Scientist: Our target is an archaeal protein containing a co-chaperone DjlA N-terminal domain, and the sequence may cover just one domain. Its site is mostly helical, and our starting design is an 84-residue minibinder with three helices.

Target: MLPDTLMDMQPEECIAYAEIMAAVATCDGKFTQEEMSAYEARTSSLLVQPYVRERLQGMMDETIDLDSYLKTLSSHGLKLVLRDAILMAACDGRYVDEELKIIGRIASAAGVDEGTLNQLYNWVLEGWAWHHRGHQMLGLEHAQISTQ

Starting binder: SSAETLQFLIDVTKEVLDQLKNNRFSMEELEEAEKLLIRILALFLKKLEKAKDISEEEKEEYNAEFWTTLMEAMRAIQEGRRNN

How do they meet?

Colleague: Binder helix 2 runs across the site, past target A18, M21, A22 and M88. Helix 1 meets target V52, L56 and M59, and helix 3 covers target L2, P3 and L6. All structures and binding effects here are predictions, not measurements, and may be mistaken.

Scientist: Would the binder substitutions L45Y/M71F disrupt binding?

Colleague: Yes, predicted binding weakens. Position 45 on helix 2 moves from target C14 to I15, while 71 on helix 3 still meets target P3. Binder E29 and A33 lose target L46 and L47. The rings may be too bulky, though neither is tested alone.

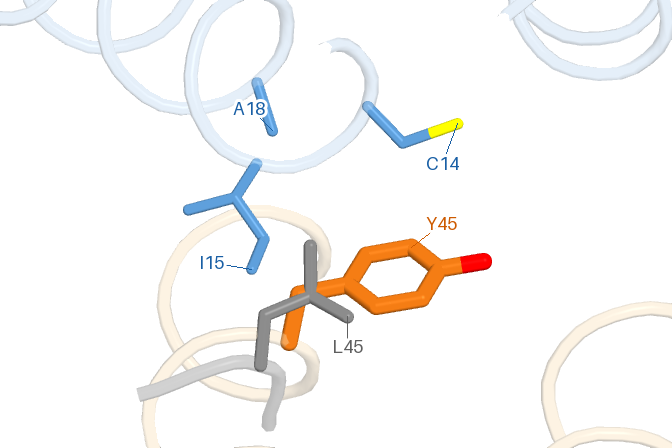
L45Y near target C14, I15 and A18, with the old side chain gray, the new one orange and target residues blue. Here and below, any dashes link polar atoms that lie close in one sampled model; some don't hold up in repeat predictions, and the text doesn't count them.

Scientist: What is the expected outcome of M27N/E49R?

Colleague: Likely impaired relative to the start. On helix 2, M27 rests against target W128, which the shorter, polar asparagine only grazes. Position 49 keeps target I15 despite its reversed charge, and the binder shifts. Lost nonpolar contact at 27 is a plausible cause.

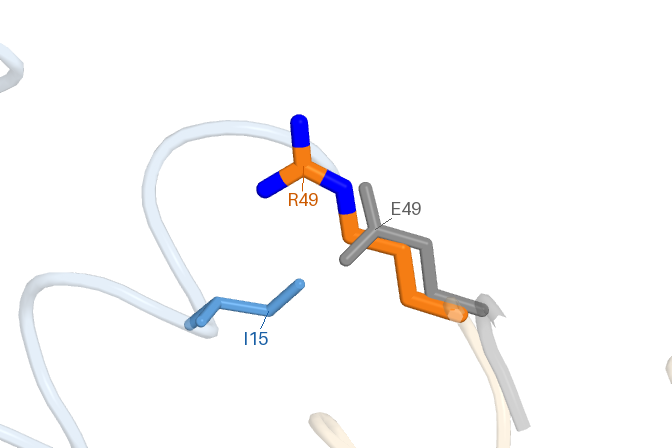
E49R beside target I15.

Scientist: How does M27L/N84Q compare with the start?

Colleague: It probably matches it, so we keep the start. Leucine preserves the nonpolar contact with target W128, and the binder's terminal residue 84 remains peripheral. Binder E4 gains a salt bridge to target R55 and binder R82 a backbone hydrogen bond to target H135, while binder A33 loses target L47.

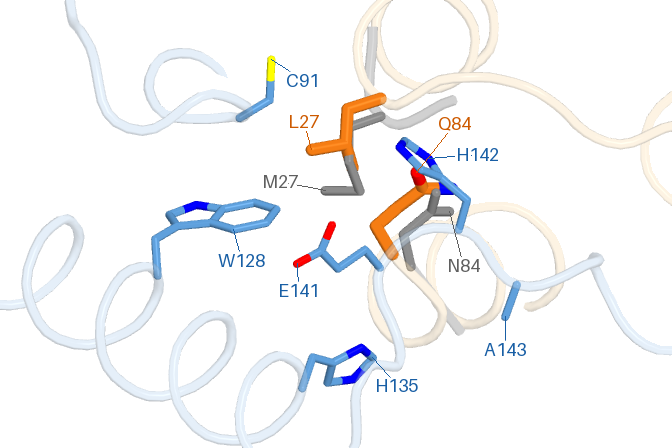
M27L and N84Q with target residues including W128, H135 and E141.

Scientist: Would F8R disrupt binding?

Colleague: Yes, severely, according to the prediction. F8 on helix 1 lies against target V52, R55, L56 and M59, and the variant has no reliable placement. Arginine would bring charge into a largely oily patch, beside another arginine.

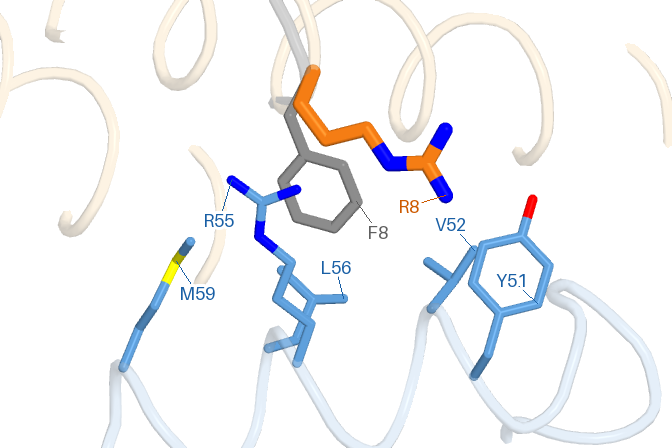
F8R overlaid on the earlier pose, near target V52, R55, L56 and M59.

Scientist: What should we expect from E32Q/L45D?

Colleague: Binding is likely much impaired, with no dependable pose. On helix 2, E32 had hydrogen-bonded to target Y39 and touched target T43, while L45 met target C14. Burying aspartate there seems costly, but the two effects aren't separated.

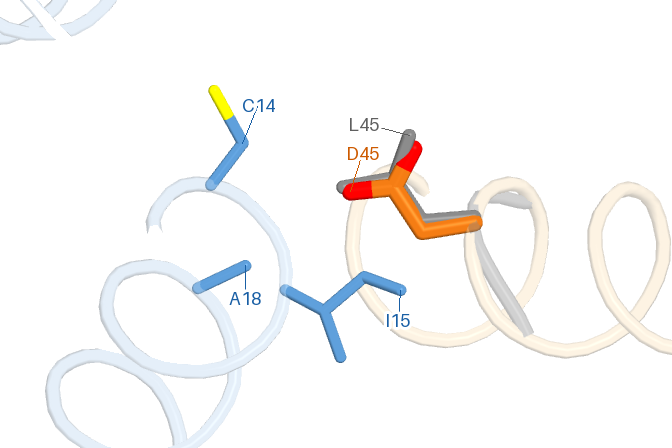
L45D overlaid on the earlier pose, near target C14, I15 and A18.

Scientist: How does V16W/E31Y fare?

Colleague: It probably underperforms the start. On helix 2, Y31 removes a negative charge near target E99, contacts target M88 and C91, and hydrogen-bonds to the target backbone at L87 and M88. Position 16 on helix 1, previously marginal, reaches target Y39 and T43. But the binder shifts, gaining target R42 while binder V12, Q19 and E29 lose their earlier contacts. The large tryptophan may force that rearrangement.

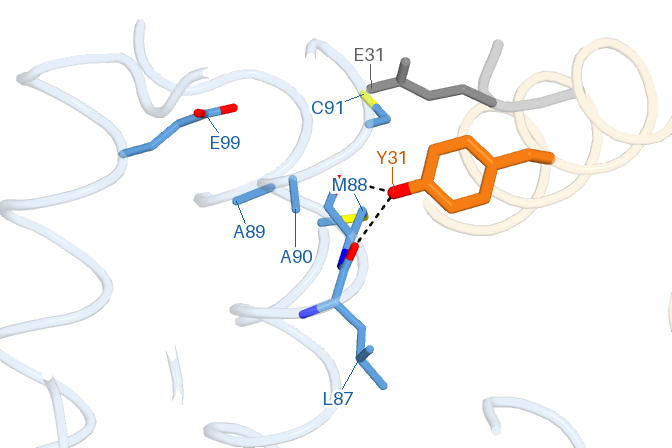
E31Y among target L87, M88, C91 and E99.

Scientist: Would L36N/N84L harm binding?

Colleague: Yes, the predicted loss is large, and no clear pose emerges. Both original residues only brush the target, so contacts explain little. L36 on helix 2 does face target L47, V48 and L56, surroundings that may suit a polar amide poorly.

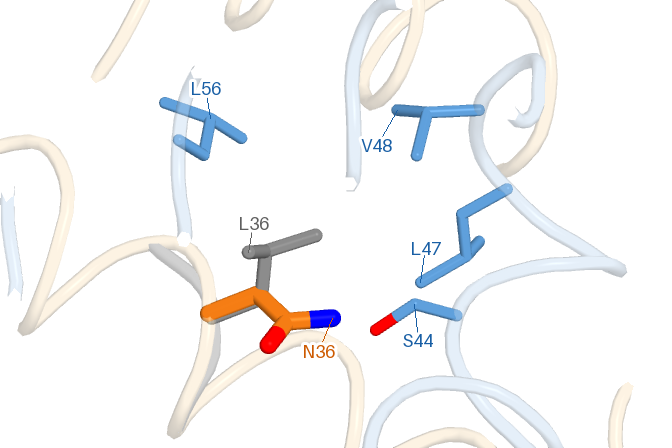
L36N overlaid on the earlier pose, near target L47, V48 and L56.

Scientist: What is the forecast for A42F/Q78M?

Colleague: Likely far worse than the start, with no trustworthy placement. A42 on helix 2 sits against target A18 and E19, whereas Q78 on helix 3 hardly reaches target M1. I suspect a ring cannot fit where alanine's methyl group does.

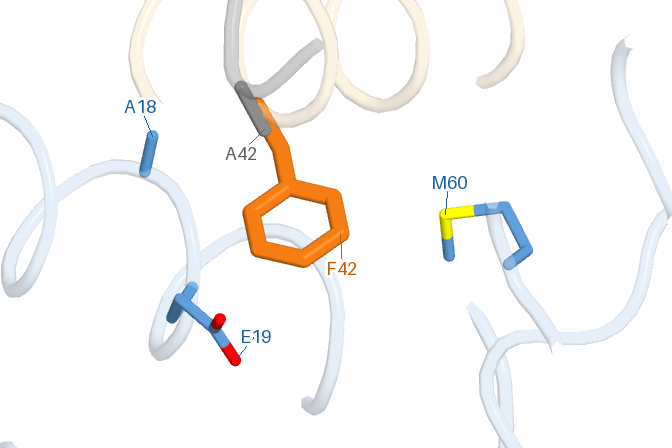
A42F beside target A18, E19 and M60.

Scientist: How do you rate S26A/E31D?

Colleague: It probably falls far below the start, and its pose is uncertain. Binder S26, in a loop, has no steady target contact. Aspartate would keep the charge near target E99 with less reach toward target C91, but that doesn't clearly explain so large a drop.

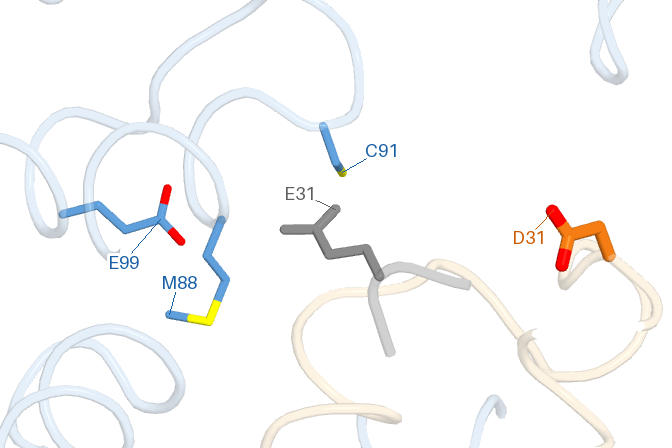
E31D overlaid on the earlier pose, near target M88, C91 and E99.

Scientist: Would E15L alone disrupt binding?

Colleague: Yes, modelled binding drops sharply, leaving no convincing pose. E15 on helix 1 touches target V48, which leucine might seem to suit. The contacts don't account for this result.

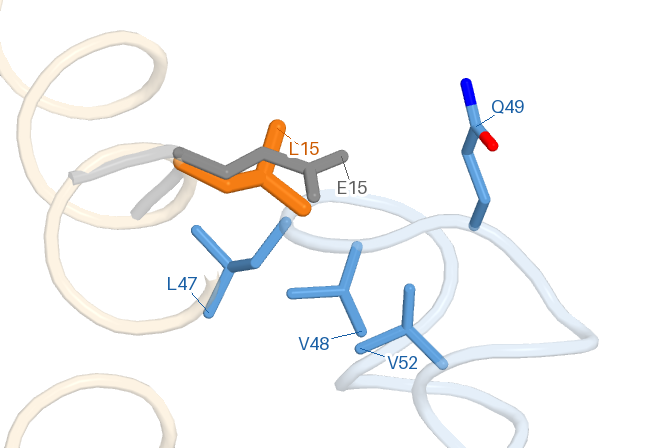
E15L overlaid on the earlier pose, near target L47, V48, Q49 and V52.

Scientist: What is the expected outcome of M27L/E31Y?

Colleague: Likely improved, making it the best design so far. L27 keeps target W128. Y31 lies against target M88 and C91 and hydrogen-bonds to target E99, where glutamate had put like charges together. Binder L36 gains target V48, although binder K35 loses its salt bridge to target E99. Relieving that repulsion plausibly helps, though neither substitution is isolated. Both carry forward.

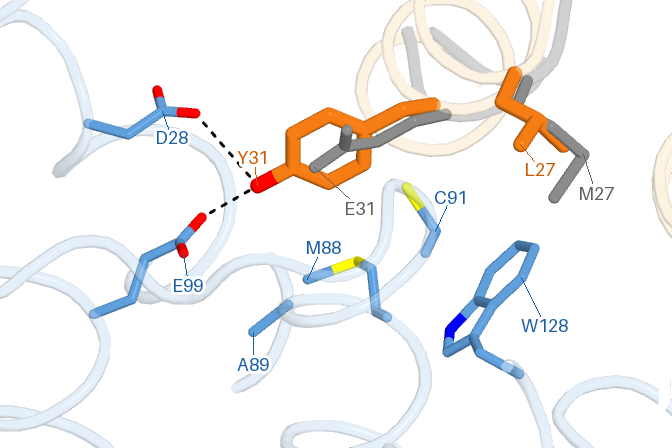
M27L and E31Y with target M88, C91, E99 and W128.

Scientist: How does F25V/R39Q compare with that design?

Colleague: It probably does much worse, with no settled pose. Binder F25, in the loop, had touched target L46, and R39 on helix 2 had met target T26 and M60. Losing the ring or introducing the amide could be responsible.

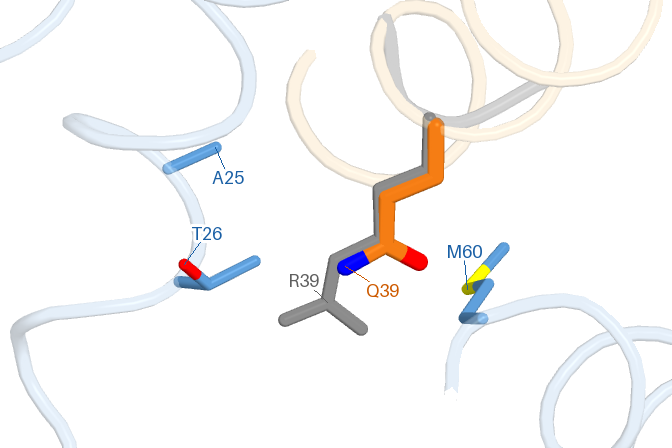
R39Q overlaid on the earlier pose, near target A25, T26 and M60.

Scientist: Would E15L/L45V weaken binding?

Colleague: Yes, a large loss is predicted, without a reliable pose. Binder E15 only skims the target here, while binder L45 contacts target C14 and I15. Valine may reach them poorly, but E15L was already damaging alone, so this step says little about 45.

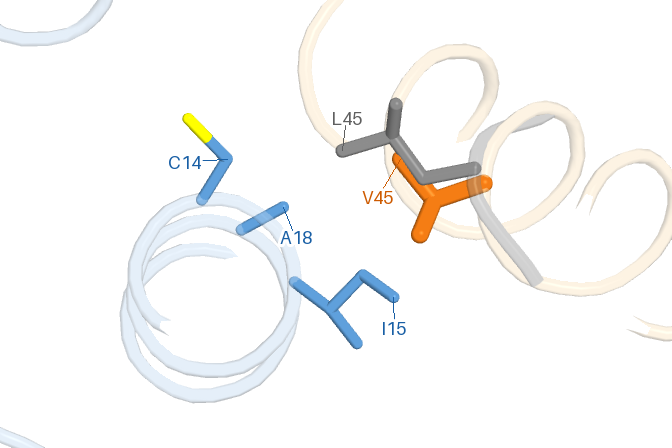
L45V overlaid on the earlier pose, near target C14, I15 and A18.

Scientist: What do you expect of E28I/E34M?

Colleague: Likely impaired relative to the best design so far. On helix 2, position 28 goes from grazing target D92 to contacting target Y39, and 34 keeps target M88 while adding target M1. Binder L36 loses target V48. Added nonpolar contacts need not improve a design.

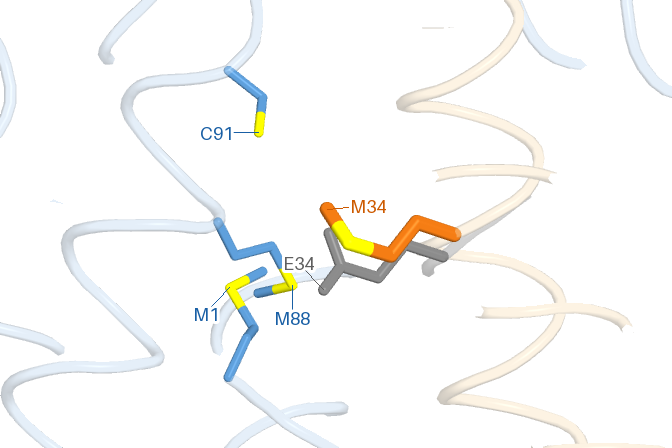
E34M beside target M1, M88 and C91.

Scientist: How does E15F/E32M measure up?

Colleague: It probably underperforms by a wide margin. F15 engages target T43 and L46, while position 32 leaves target Y39 and T43 for E35 and A38. The binder moves, and its V12, L27 and Y31 lose target V52, W128 and M88, respectively. The new contacts seem to come at the old interface's expense.

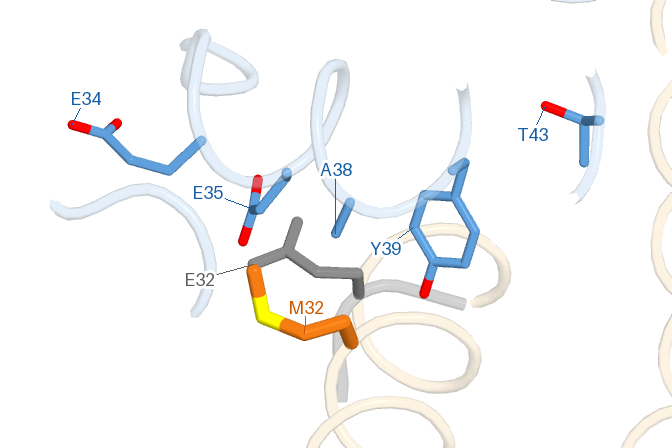
E32M with target E35, A38, Y39 and T43.

Scientist: Would W67M disrupt binding?

Colleague: No, it is predicted to enhance binding and carries forward. Position 67 on helix 3 still contacts target L6, and binder L41 now reaches that residue too. The smaller, flexible methionine may let the helices settle around it.

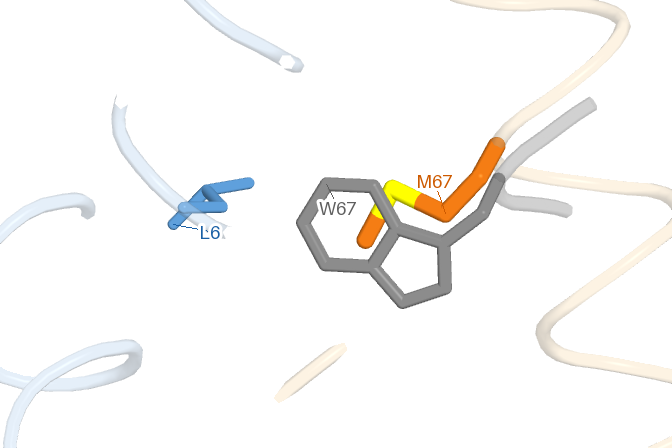
W67M beside target L6.

Scientist: What is the outlook for V12L/L36H on that design?

Colleague: Likely much impaired, with no credible placement. V12 on helix 1 had contacted target V52, and binder L36 target L47. Leucine may crowd the first contact, or histidine may be too polar for the second, which would fit the step containing L36N.

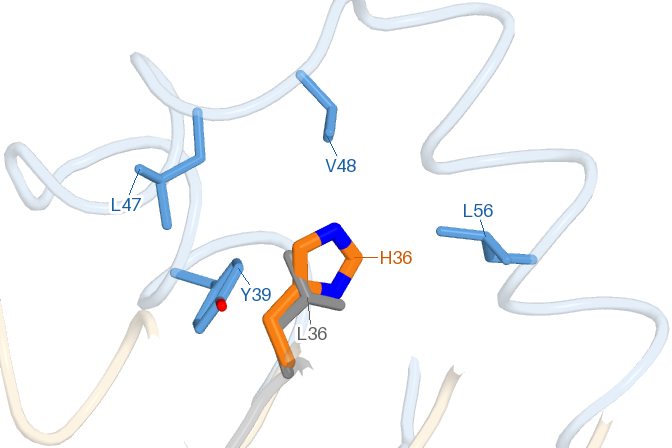
L36H overlaid on the earlier pose, near target Y39, L47, V48 and L56.

Scientist: How does E15F/E29A compare?

Colleague: It probably ranks far below the best design so far, and its pose is unresolved. Binder E15 only brushes the patch around target V48, and E29 on helix 2 scarcely meets target T43. Those contacts offer no explanation, but every variant replacing E15 has fared badly.

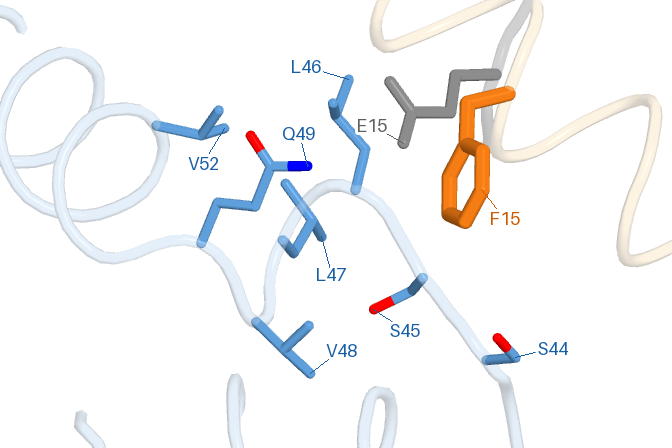
E15F near target L46, L47, V48 and V52.

Scientist: Would L27M/R39V disrupt binding?

Colleague: No, predicted binding improves, and both are kept. Position 27, which had moved to target I145, returns to target W128. V39 keeps target F31 and M60 while giving up T26, and a compact nonpolar group may suit those neighbors. Binder L9 gains target M59, binder F8 loses target L56, and binder K46 trades contact with target E19 for a salt bridge to target D61. Neither substitution can take sole credit.

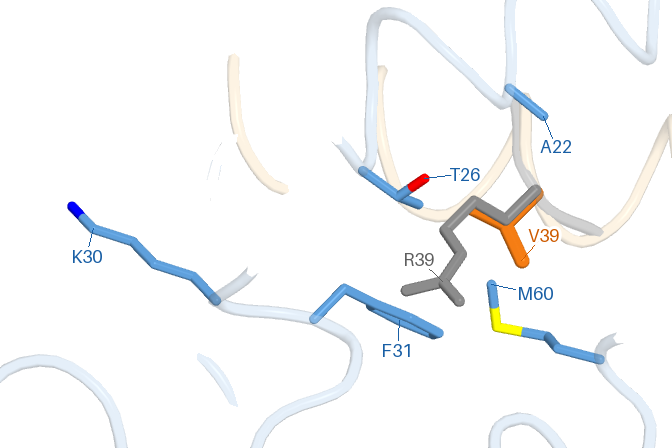
R39V among target A22, T26, F31 and M60.

Scientist: Which design is best overall?

Colleague: That one, which differs from the start by E31Y/R39V/W67M, with methionine restored at 27. Its predicted binding is far better than the start's, and its interface is modelled with confidence.

Final binder: SSAETLQFLIDVTKEVLDQLKNNRFSMEELYEAEKLLIVILALFLKKLEKAKDISEEEKEEYNAEFMTTLMEAMRAIQEGRRNN

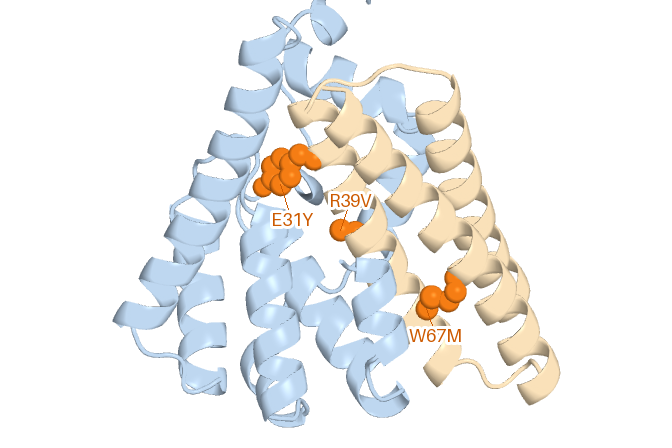
The final complex, with the target pale blue, the binder pale orange and the E31Y/R39V/W67M side chains as orange spheres.

Scientist: So what does this target want from a binder?

Colleague: The predictions favor a largely nonpolar face on helix 2: L36, I38, V39, I40, L41, L43 and L45, with a small residue at 42. On either side, they favor binder F8 and V12 against the patch around target V52, and methionines at 67, 71 and 74 over target L2, P3 and L6. Position 27 suits methionine or leucine near target W128, and 31 suits tyrosine, which can both touch target C91 and hydrogen-bond to target E99. Binder K35 and K46 complement target D28 and D61.

They argue against arginine at 8 and against making E15 hydrophobic, despite its light contact. Less certainly, because the evidence comes from paired substitutions, they discourage acid at 31 or 45, polar groups at 27 or 36, and bulky rings at 16 or 42.